Editing a minibinder against the response regulator MtrA

The target was the DNA-binding response regulator MtrA from Bacillota, and the sequence used may be a single domain of it. Its binding site combined largely hydrophobic strands with neighbouring helices and loops bearing both nonpolar and charged side chains.

Target sequence: MLTYLNIHIKGGESIGRIIILELTERDSSAFEDILSFLSRHPDLKKWELRDEPMLSLPGLEINLARRKITSNGQAISLTAKEYDIFCLLVANNNRVLTYDQIYEKVWGDFSSGSERETIGFHVRNLRKKLFDTDQEPAYQIESIRDVGYRFQYN

The starting design was a 64-residue minibinder that met this site with two strands and a helix.

Starting sequence: SPRRRRPDIGLSRTLLIILPGRADGVSREEFDRAVERFVAQLRRILGSAPDARIYVFPVPDLDQ

Co-folded model of the target and the binder:
């Protein structure tokens, strides 16, 4: 059934797309048809979310509707830029994103040459909020000198 | 933070589906077409469900 995707998970930590379906009780027949379709694809990860879209990853829970992060069971309060940078890095786990790439995606505009410093300020604060704890982190945000940043699971 | 429930409106049901990243040897274009076909199939199954919504979050393949 998924032969047209021709896709498989790389190391179990690679995410290609996240799809959220939102239906009402009036659509319950369509919902059951979706579940039946997905039952023929047991290799896909799927969850019925009770209230709001949440993404559960190793050591992380991301409430997409509220833009809230829980890291190792602790709620983390991020600014809008910190949240957007973090989610972009998580969505590209194990890939180095350049300063230009991060700036264009998060600010929606071309930088005039200050993107490294601007992003660095937010990443510094983001790291402090995420890793100011005694617990061993399940992931890291790695600085790649003169290039950008990378999110990795440990 | 108090209430999020609205008893006068039918309950929402939300399903999250995670598609794996692009495999080695699959071009970005092939991957995008495969995702589009998958989403189109979901929309066909949903038919004319007027309140159904599909959100797709793009997550670039890290092995590119």
């Amino acid at each position: 059934m998924l032969t047209y995707l021709n896709i498989h998970i790389k190391g179990g930590e690679s995410i290609g797309r996240i799809i959220i379906l939102e239906l009402t009780e009036r659509d319950s027949s369509a919902f059951e048809d979706i579940l039946s379709f997905l039952s023929r694809h047991p290799d896909l990860k799927k969850w019925e979310l009770r209230d709001e879209p949440m993404l559960s990853l190793p050591g992380l829970e991301i409430n997409l509707a509220r833009r809230k992060i829980t890291s190792n069971g602790q709620a983390i309060s991020l600014t809008a830029k910190e949240y957007d940078i973090f989610c972009l890095l998580v969505a590209n786990n194990n890939r180095v994103l350049t300063y230009d790439q991060i700036y264009e995606k998060v600010w929606g505009d071309f930088s005039s040459g200050s993107e490294r410093e601007t992003i660095g300020f937010h990443v510094r604060n983001l790291r402090k909020k995420l890793f100011d704890t005694d617990q061993e982190p399940a992931y890291q945000i790695e600085s790649i000198r003169d290039v950008g940043y990378r999110f990795q699971y440990n | 933070s108090p209430r999020r429930r609205r008893p006068d409106i039918g309950l929402s049901r939300t399903l999250l589906i995670i598609l794996p990243g692009r495999a080695d040897g699959v071009s970005r274009e092939e991957f995008d077409r495969a995702v589009e076909r998958f989403v189109a199939q979901l929309r066909r199954i949903l038919g004319s469900a007027p309140d159904a919504r599909i959100y797709v979050f793009p997550v670039p393949d890290l092995d590119q």

All structures and outcomes here were computed, and none was confirmed by experiment. In each round, a script edited the parent sequence, meaning the best design so far, and the result was compared with that parent. Edited positions always belong to the binder.

Round 1 changed P to A at position 20, I to V at position 45 and R to H at position 53. The design ranked worse and was set aside. In the parent, binder I45 rested against target D33, I34 and F37. The shorter valine may have covered this helical surface less well, but the variant could not be placed reliably, so the cause remained open.

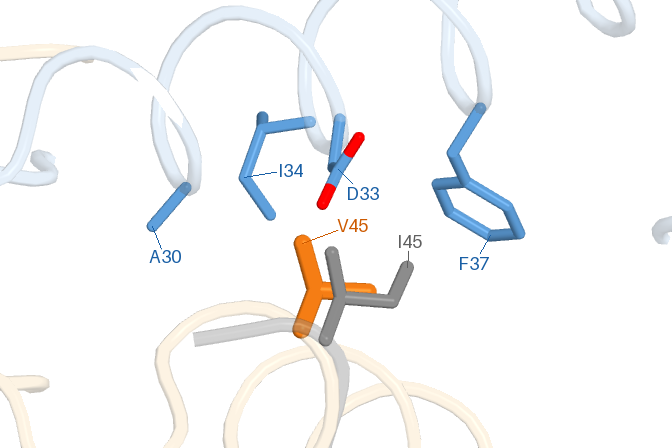
I to V at position 45, overlaid on the parent pose, with the old side chain gray, the new one orange and target A30, D33, I34 and F37 blue. Throughout, dashed lines are the polar contacts of just the one model drawn; a bond that most other predictions lack is treated as absent in the text.

Round 2 changed D to E at position 24 and D to N at position 63. Predicted binding was about the same, and the parent stayed. Binder position 24 had no lasting contact in either form, and position 63 lost only a glancing touch on target K10. These mild loop edits probably had little to act on.

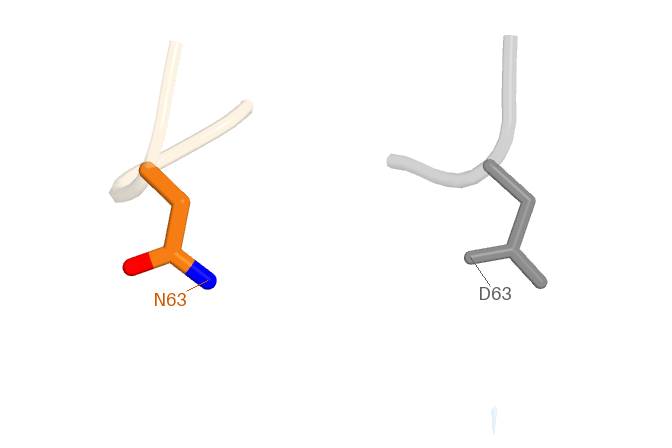
D to N at position 63, with no target residue near enough to be drawn.

Round 3 combined P to F at position 20, L to G at position 42 and F to Y at position 57. It ranked far worse and was dropped. Binder L42 had lain against target I19, I34 and F37, and binder F57 against target I18 and L64. Glycine removes a hydrophobic side chain and tends to destabilize helices, making it a plausible culprit, though there was no dependable model of the new complex to check.

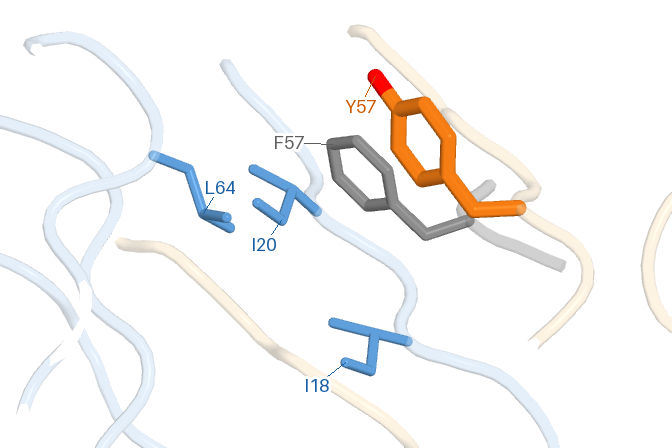
F to Y at position 57, overlaid on the parent pose beside target I18, I20 and L64.

In round 4, the edits were F to Y at position 31, D to S at position 51 and A to Y at position 52. The ranking hardly moved, so none was kept. Binder S51 gave up a salt bridge to target R26, but escaped the like charge of target D27 and gained backbone hydrogen bonding with target T24. These changes may have cancelled out, while neither tyrosine found a new partner.

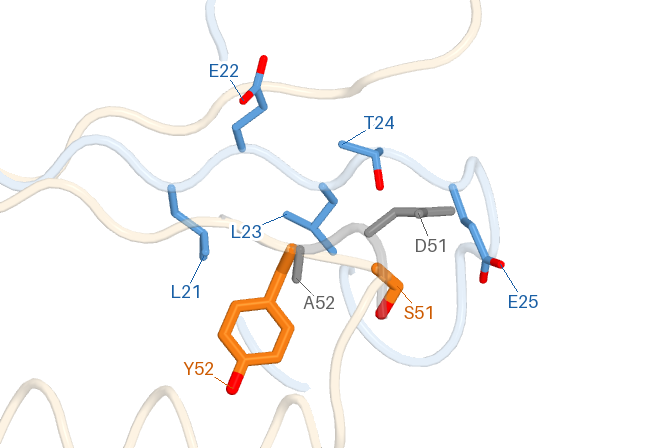
D to S at position 51 and A to Y at position 52, beside target L21 through E25.

Round 5 tried I to S at position 17, L to I at position 42 and F to W at position 57. Predicted binding was weaker, and the parent was retained. Binder S17 kept its backbone bond to target I19 but lost the packing on target L38. Binder I42 added target L21, while binder W57 traded packing on target I18 for L55, C87, V90 and A91. A polar serine among nonpolar neighbours or an oversized ring could have cost more than the new contacts offered.

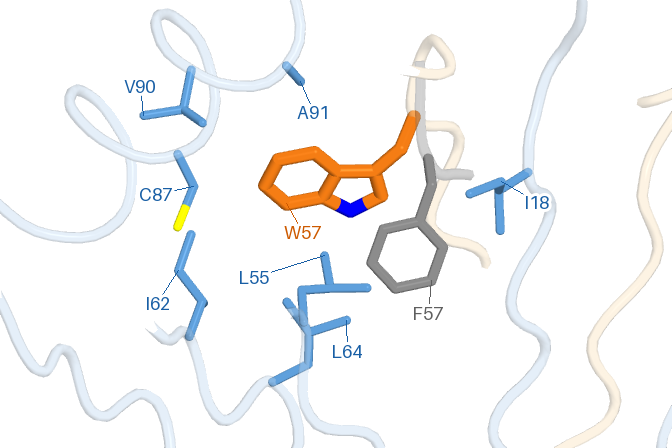
F to W at position 57, among target I18, L55, L64, C87, V90 and A91.

Round 6 changed R to P at position 6, I to E at position 18 and P to A at position 58. The design ranked better and became the parent sequence. Binder E18 kept its backbone bond to target K45 and now also lay against that lysine, a reasonable neighbour for an acid. Binder A58 formed backbone hydrogen bonds to target A91 and N93, where proline had only grazed target G16 and R17. Alanine has the backbone NH that proline lacks, which may have helped, although the edits were not tested separately. Position 6 made no steady contact.

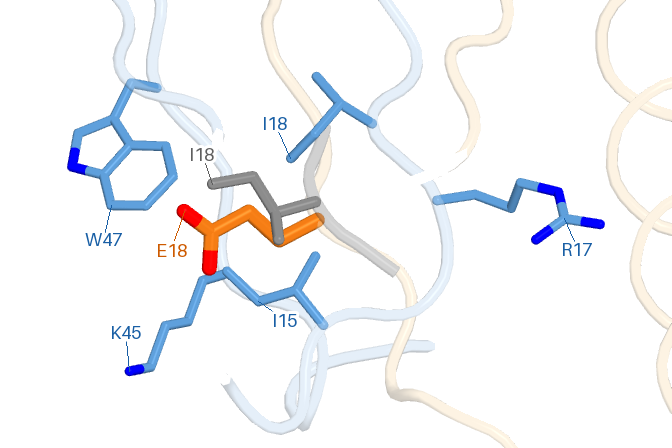
I to E at position 18, with target I15, R17, I18, K45 and W47.

Round 7 brought L to E at position 19, Q to N at position 41 and S to A at position 48. Predicted binding was far weaker, and the edits were discarded. Binder E19 preserved the backbone bonds to target G16 and R17, but put a charge against hydrophobic target I19 and L44. The cost of stripping water from that carboxylate is a likely explanation, since binder N41 still touched target F37 and position 48 stayed free.

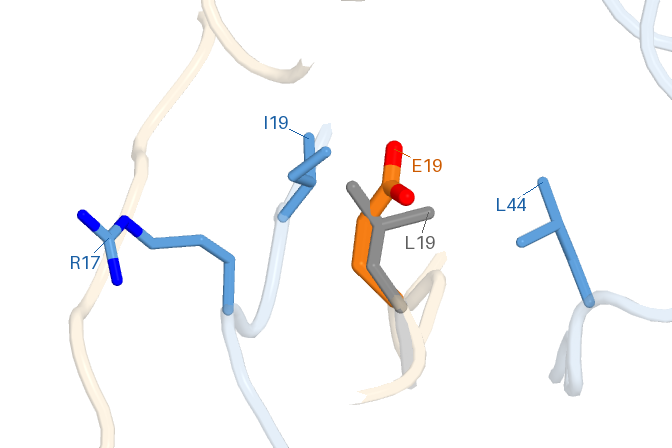
L to E at position 19, beside target R17, I19 and L44.

Round 8 paired S to V at position 48 with F to V at position 57. This ranked worse, leaving the parent in place. Binder F57 had by now settled against target I20, L55, V90 and A91. Valine kept only the backbone bond to target I18, and the binder shifted. With position 48 still off the interface, the missing ring was the probable cause.

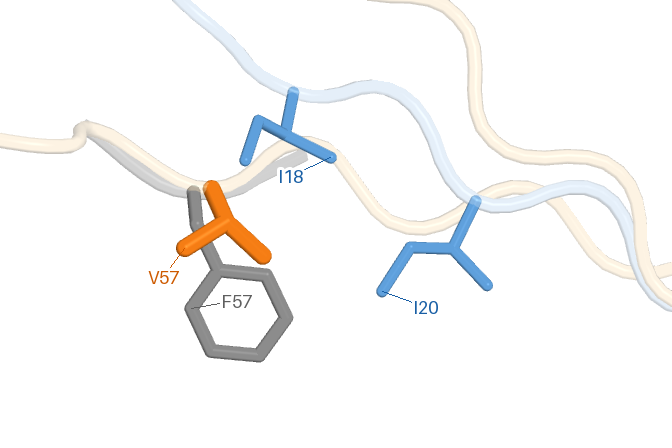
F to V at position 57, near target I18 and I20.

Round 9 changed L to I at position 15 and Q to H at position 64. Predicted binding was essentially unchanged, and neither edit was adopted. Binder I15 held the backbone bond to target L21 and the packing on target F31, but no longer packed against target L21, L35 or E48. That suggested some tolerance for a different hydrophobic shape. Position 64 had no stable contact before or after.

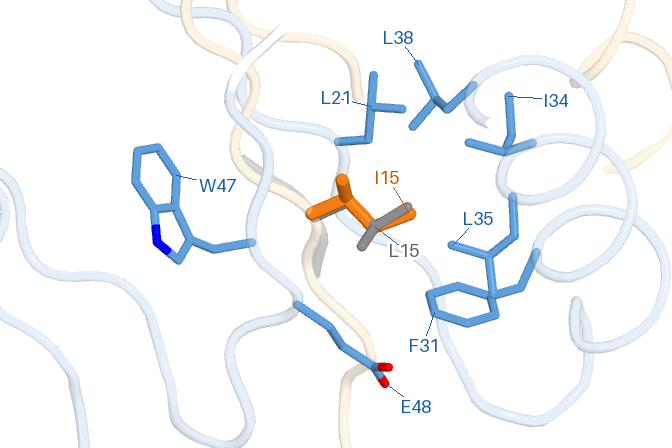
L to I at position 15, surrounded by target L21, F31, I34, L35, L38, W47 and E48.

In round 10, F to L at position 38 came with Y to R at position 55. The variant ranked worse and was not kept. Binder L38 no longer reached target H41. Binder R55 gained a salt bridge to target E22 but lost the tyrosine's packing on target I20 and L64. The new charge pair apparently did not make up for removing the aromatic rings.

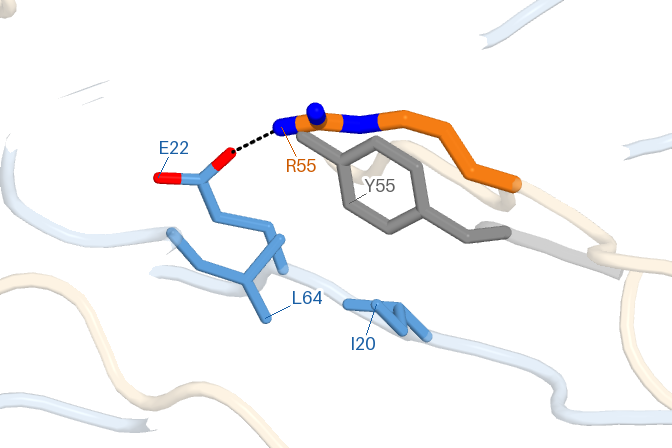
Y to R at position 55, with target I20, E22 and L64.

Round 11 changed E to D at position 18, V to L at position 35 and V to A at position 56. It ranked far worse, and the parent stood. Binder E18 had touched target I15, I18, K45 and W47, while both valines had touched target R17. Aspartate and alanine generally suit strands less well than the residues they replaced, but no trustworthy pose emerged, so contacts could not explain the result.

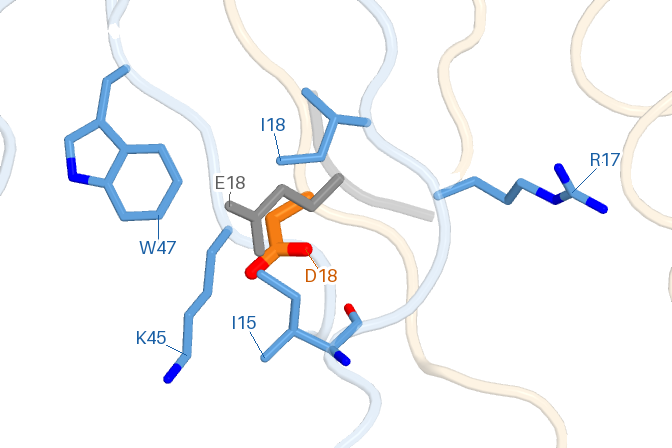
E to D at position 18, shown with target I15, R17, I18, K45 and W47.

Round 12 introduced L to F at position 15, L to W at position 16 and P to L at position 60. The design ranked level with the parent and did not replace it. Binder F15 spread onto target I34, L38 and W47, among others. However, the pose moved, binder W16 switched its backbone bond from target W47 to E48, binder T14 lost target L49, and position 60 left target Y153. The larger side chains seemed to rearrange the interface without improving it.

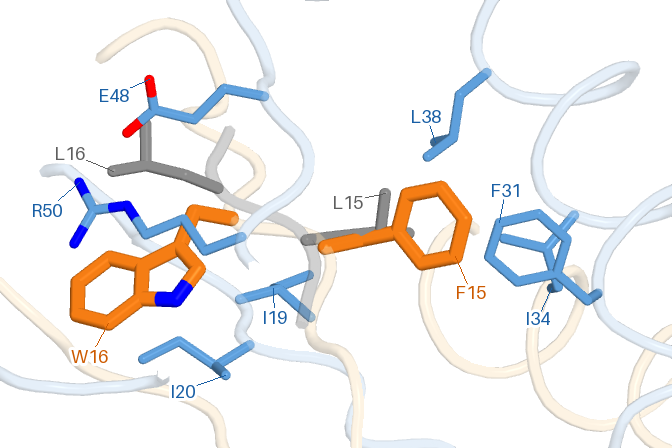
L to F at position 15 and L to W at position 16, with target I19, I20, F31, I34, L38, E48 and R50.

Round 13 tried F to L at position 57, A to K at position 58 and L to P at position 62. Predicted binding weakened, so all were dropped. Binder L57 touched target L2 in place of the patch formed by target I20, L55, V90 and A91. Binder K58 lost the backbone bonds to target A91 and N93, and binder P62 came away from target G16. Any of these losses could have contributed.

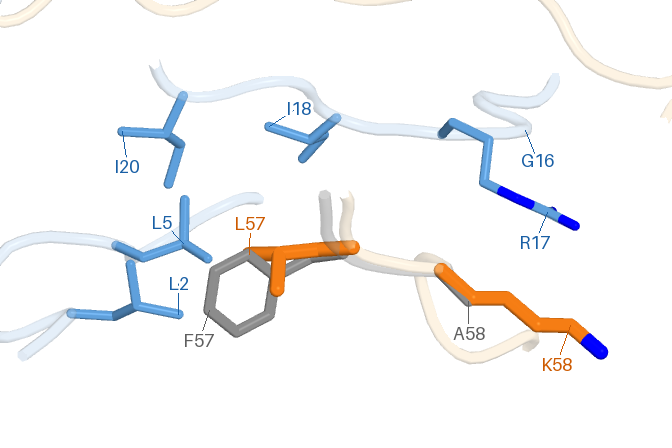
F to L at position 57 and A to K at position 58, near target L2, L5, G16, R17, I18 and I20.

Round 14 changed L to M at position 16 and V to W at position 59. Predicted binding was stronger, and both edits entered the parent sequence. Binder M16 kept its backbone bond to target W47 and exchanged target I7 for I20 and L49. Flexible, nonpolar methionine may have fitted this surface without disturbing the strand pairing. Binder W59 left target I9, I15 and G16 for the hydrophobic target L55, so either edit could have supplied the gain.

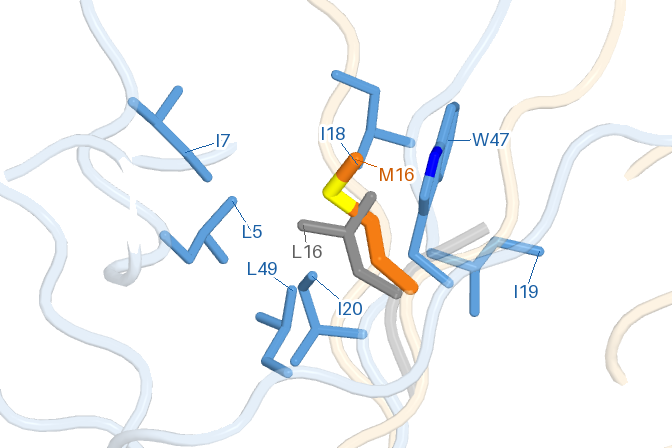
L to M at position 16, among target I7, I18, I20, W47 and L49.

Round 15 combined S to V at position 12, M to E at position 16 and W to V at position 59. The result ranked far worse and was discarded. Binder V12 lost the serine's hydrogen bond to target E22, and binder V59 let go of target L55. Binder E16 formed a salt bridge with target R50, but left target W47 and L49 as the pose shifted. A charge probably suited this nonpolar surface poorly, though the other losses may also have mattered.

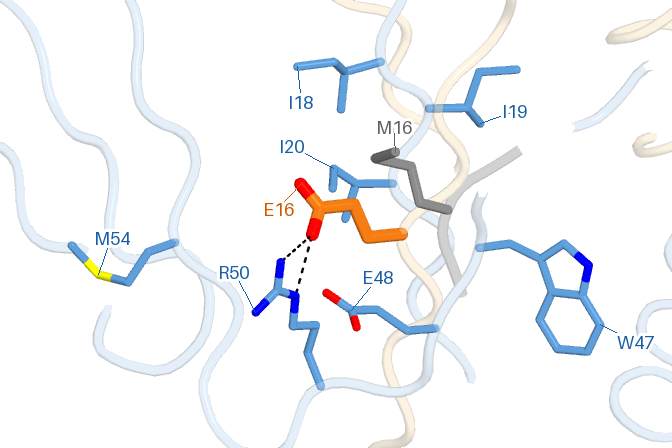
M to E at position 16, with target I18, I20, W47, E48 and R50.

In round 16, the edits were D to G at position 8, L to R at position 11 and L to I at position 15. This ranked better and was carried forward. Where leucine had only brushed the target, binder R11 made a backbone bond and a salt bridge with target E25. Binder I15 exchanged target L38 and W47 for F31, and position 8 had no steady contact. Since the same isoleucine had made little difference in round 9, arginine beside an acidic loop was a plausible but unproven contributor.

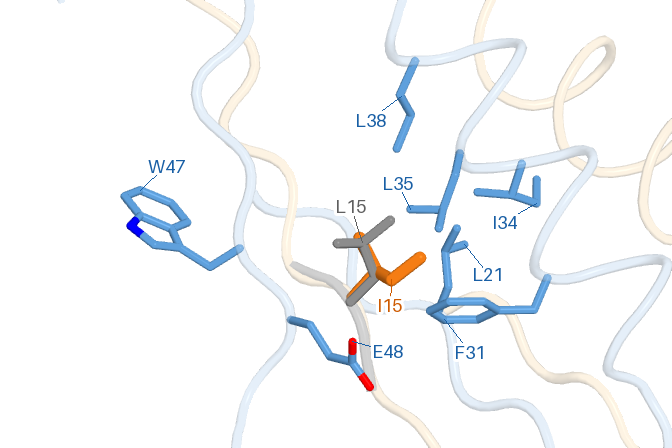
L to I at position 15, beside target L21, F31, I34, L35, L38 and W47.

Round 17 changed S to N at position 12, T to F at position 14 and I to A at position 17. Predicted binding grew stronger, giving a new parent sequence. Binder N12 turned a light touch into a hydrogen bond with target E22 and packing along target E22 to T24. Binder F14 lost threonine's hydrogen bond to that glutamate, but kept target L49 and P53 and reached target A65. Together these gains may have outweighed the loss of the binder R11 salt bridge. Binder A17 lost target L38, as serine had in round 5, so that contact appeared dispensable here.

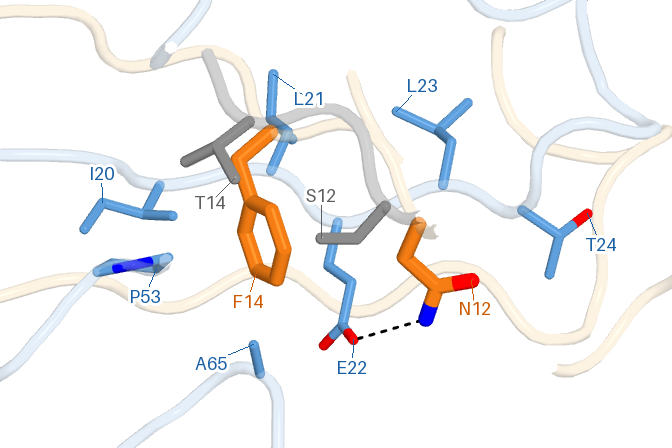
T to F at position 14 and S to N at position 12, with target E22, L23, T24, P53 and A65.

Round 18 paired F to L at position 38 with A to L at position 49. The design ranked worse, and the parent was kept. Binder L38 still met target I19 and F37 but lost target L38, H41 and L44, while position 49 stayed against target D27. As in round 10, leucine seemed too small to fill the space the ring had occupied.

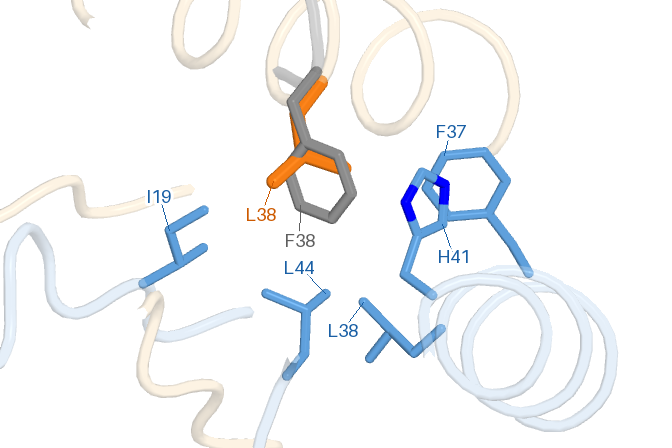
F to L at position 38, among target I19, F37, L38, H41 and L44.

The best design overall came from round 17. It ranked far better than the start, had a confidently predicted interface, and carried the new binder residues P6, G8, R11, N12, F14, I15, M16, A17, E18, A58 and W59.

Final sequence: SPRRRPPGIGRNRFIMAELPGRADGVSREEFDRAVERFVAQLRRILGSAPDARIYVFAWPDLDQ

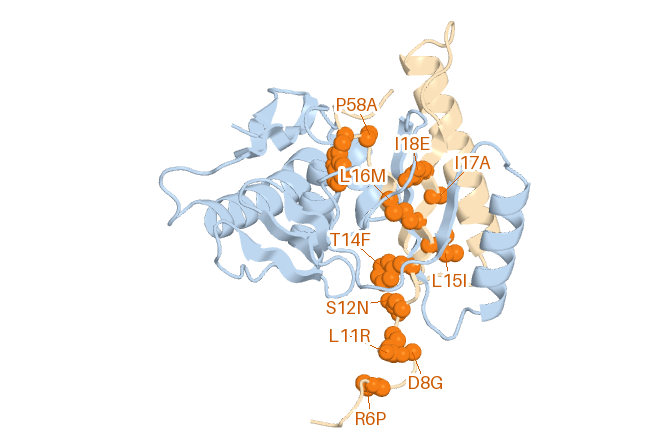
The final complex, with the target pale blue, the binder pale orange and side chains that differ from the start as orange spheres.

For this target, the predictions favored a binder that paired its backbone with the target's strands and covered the nearby hydrophobic surfaces. Binder positions 13 to 19 ran between target segments 16 to 23 and 45 to 49, while binder positions 53, 55 and 57 bonded to target E22, I20 and I18. On that framework, the preferred designs had phenylalanine at 38 and 57, tyrosine at 55, and nonpolar side chains at 16, 19, 42 and 45. Position 15 accepted several hydrophobic shapes, and position 17 could be as small as alanine. Gains came with E18 and A58, with M16 and W59, and with R11, N12 and F14 near the target's acidic E22 and E25, though always in groups of edits.

The predictions argued against acids at binder positions 16 and 19, glycine at 42, a smaller side chain at 38 and the replacements tried at 57, with the same caution about grouped edits. They favored keeping strand pairing and well-fitted hydrophobic packing over trading either for a new salt bridge.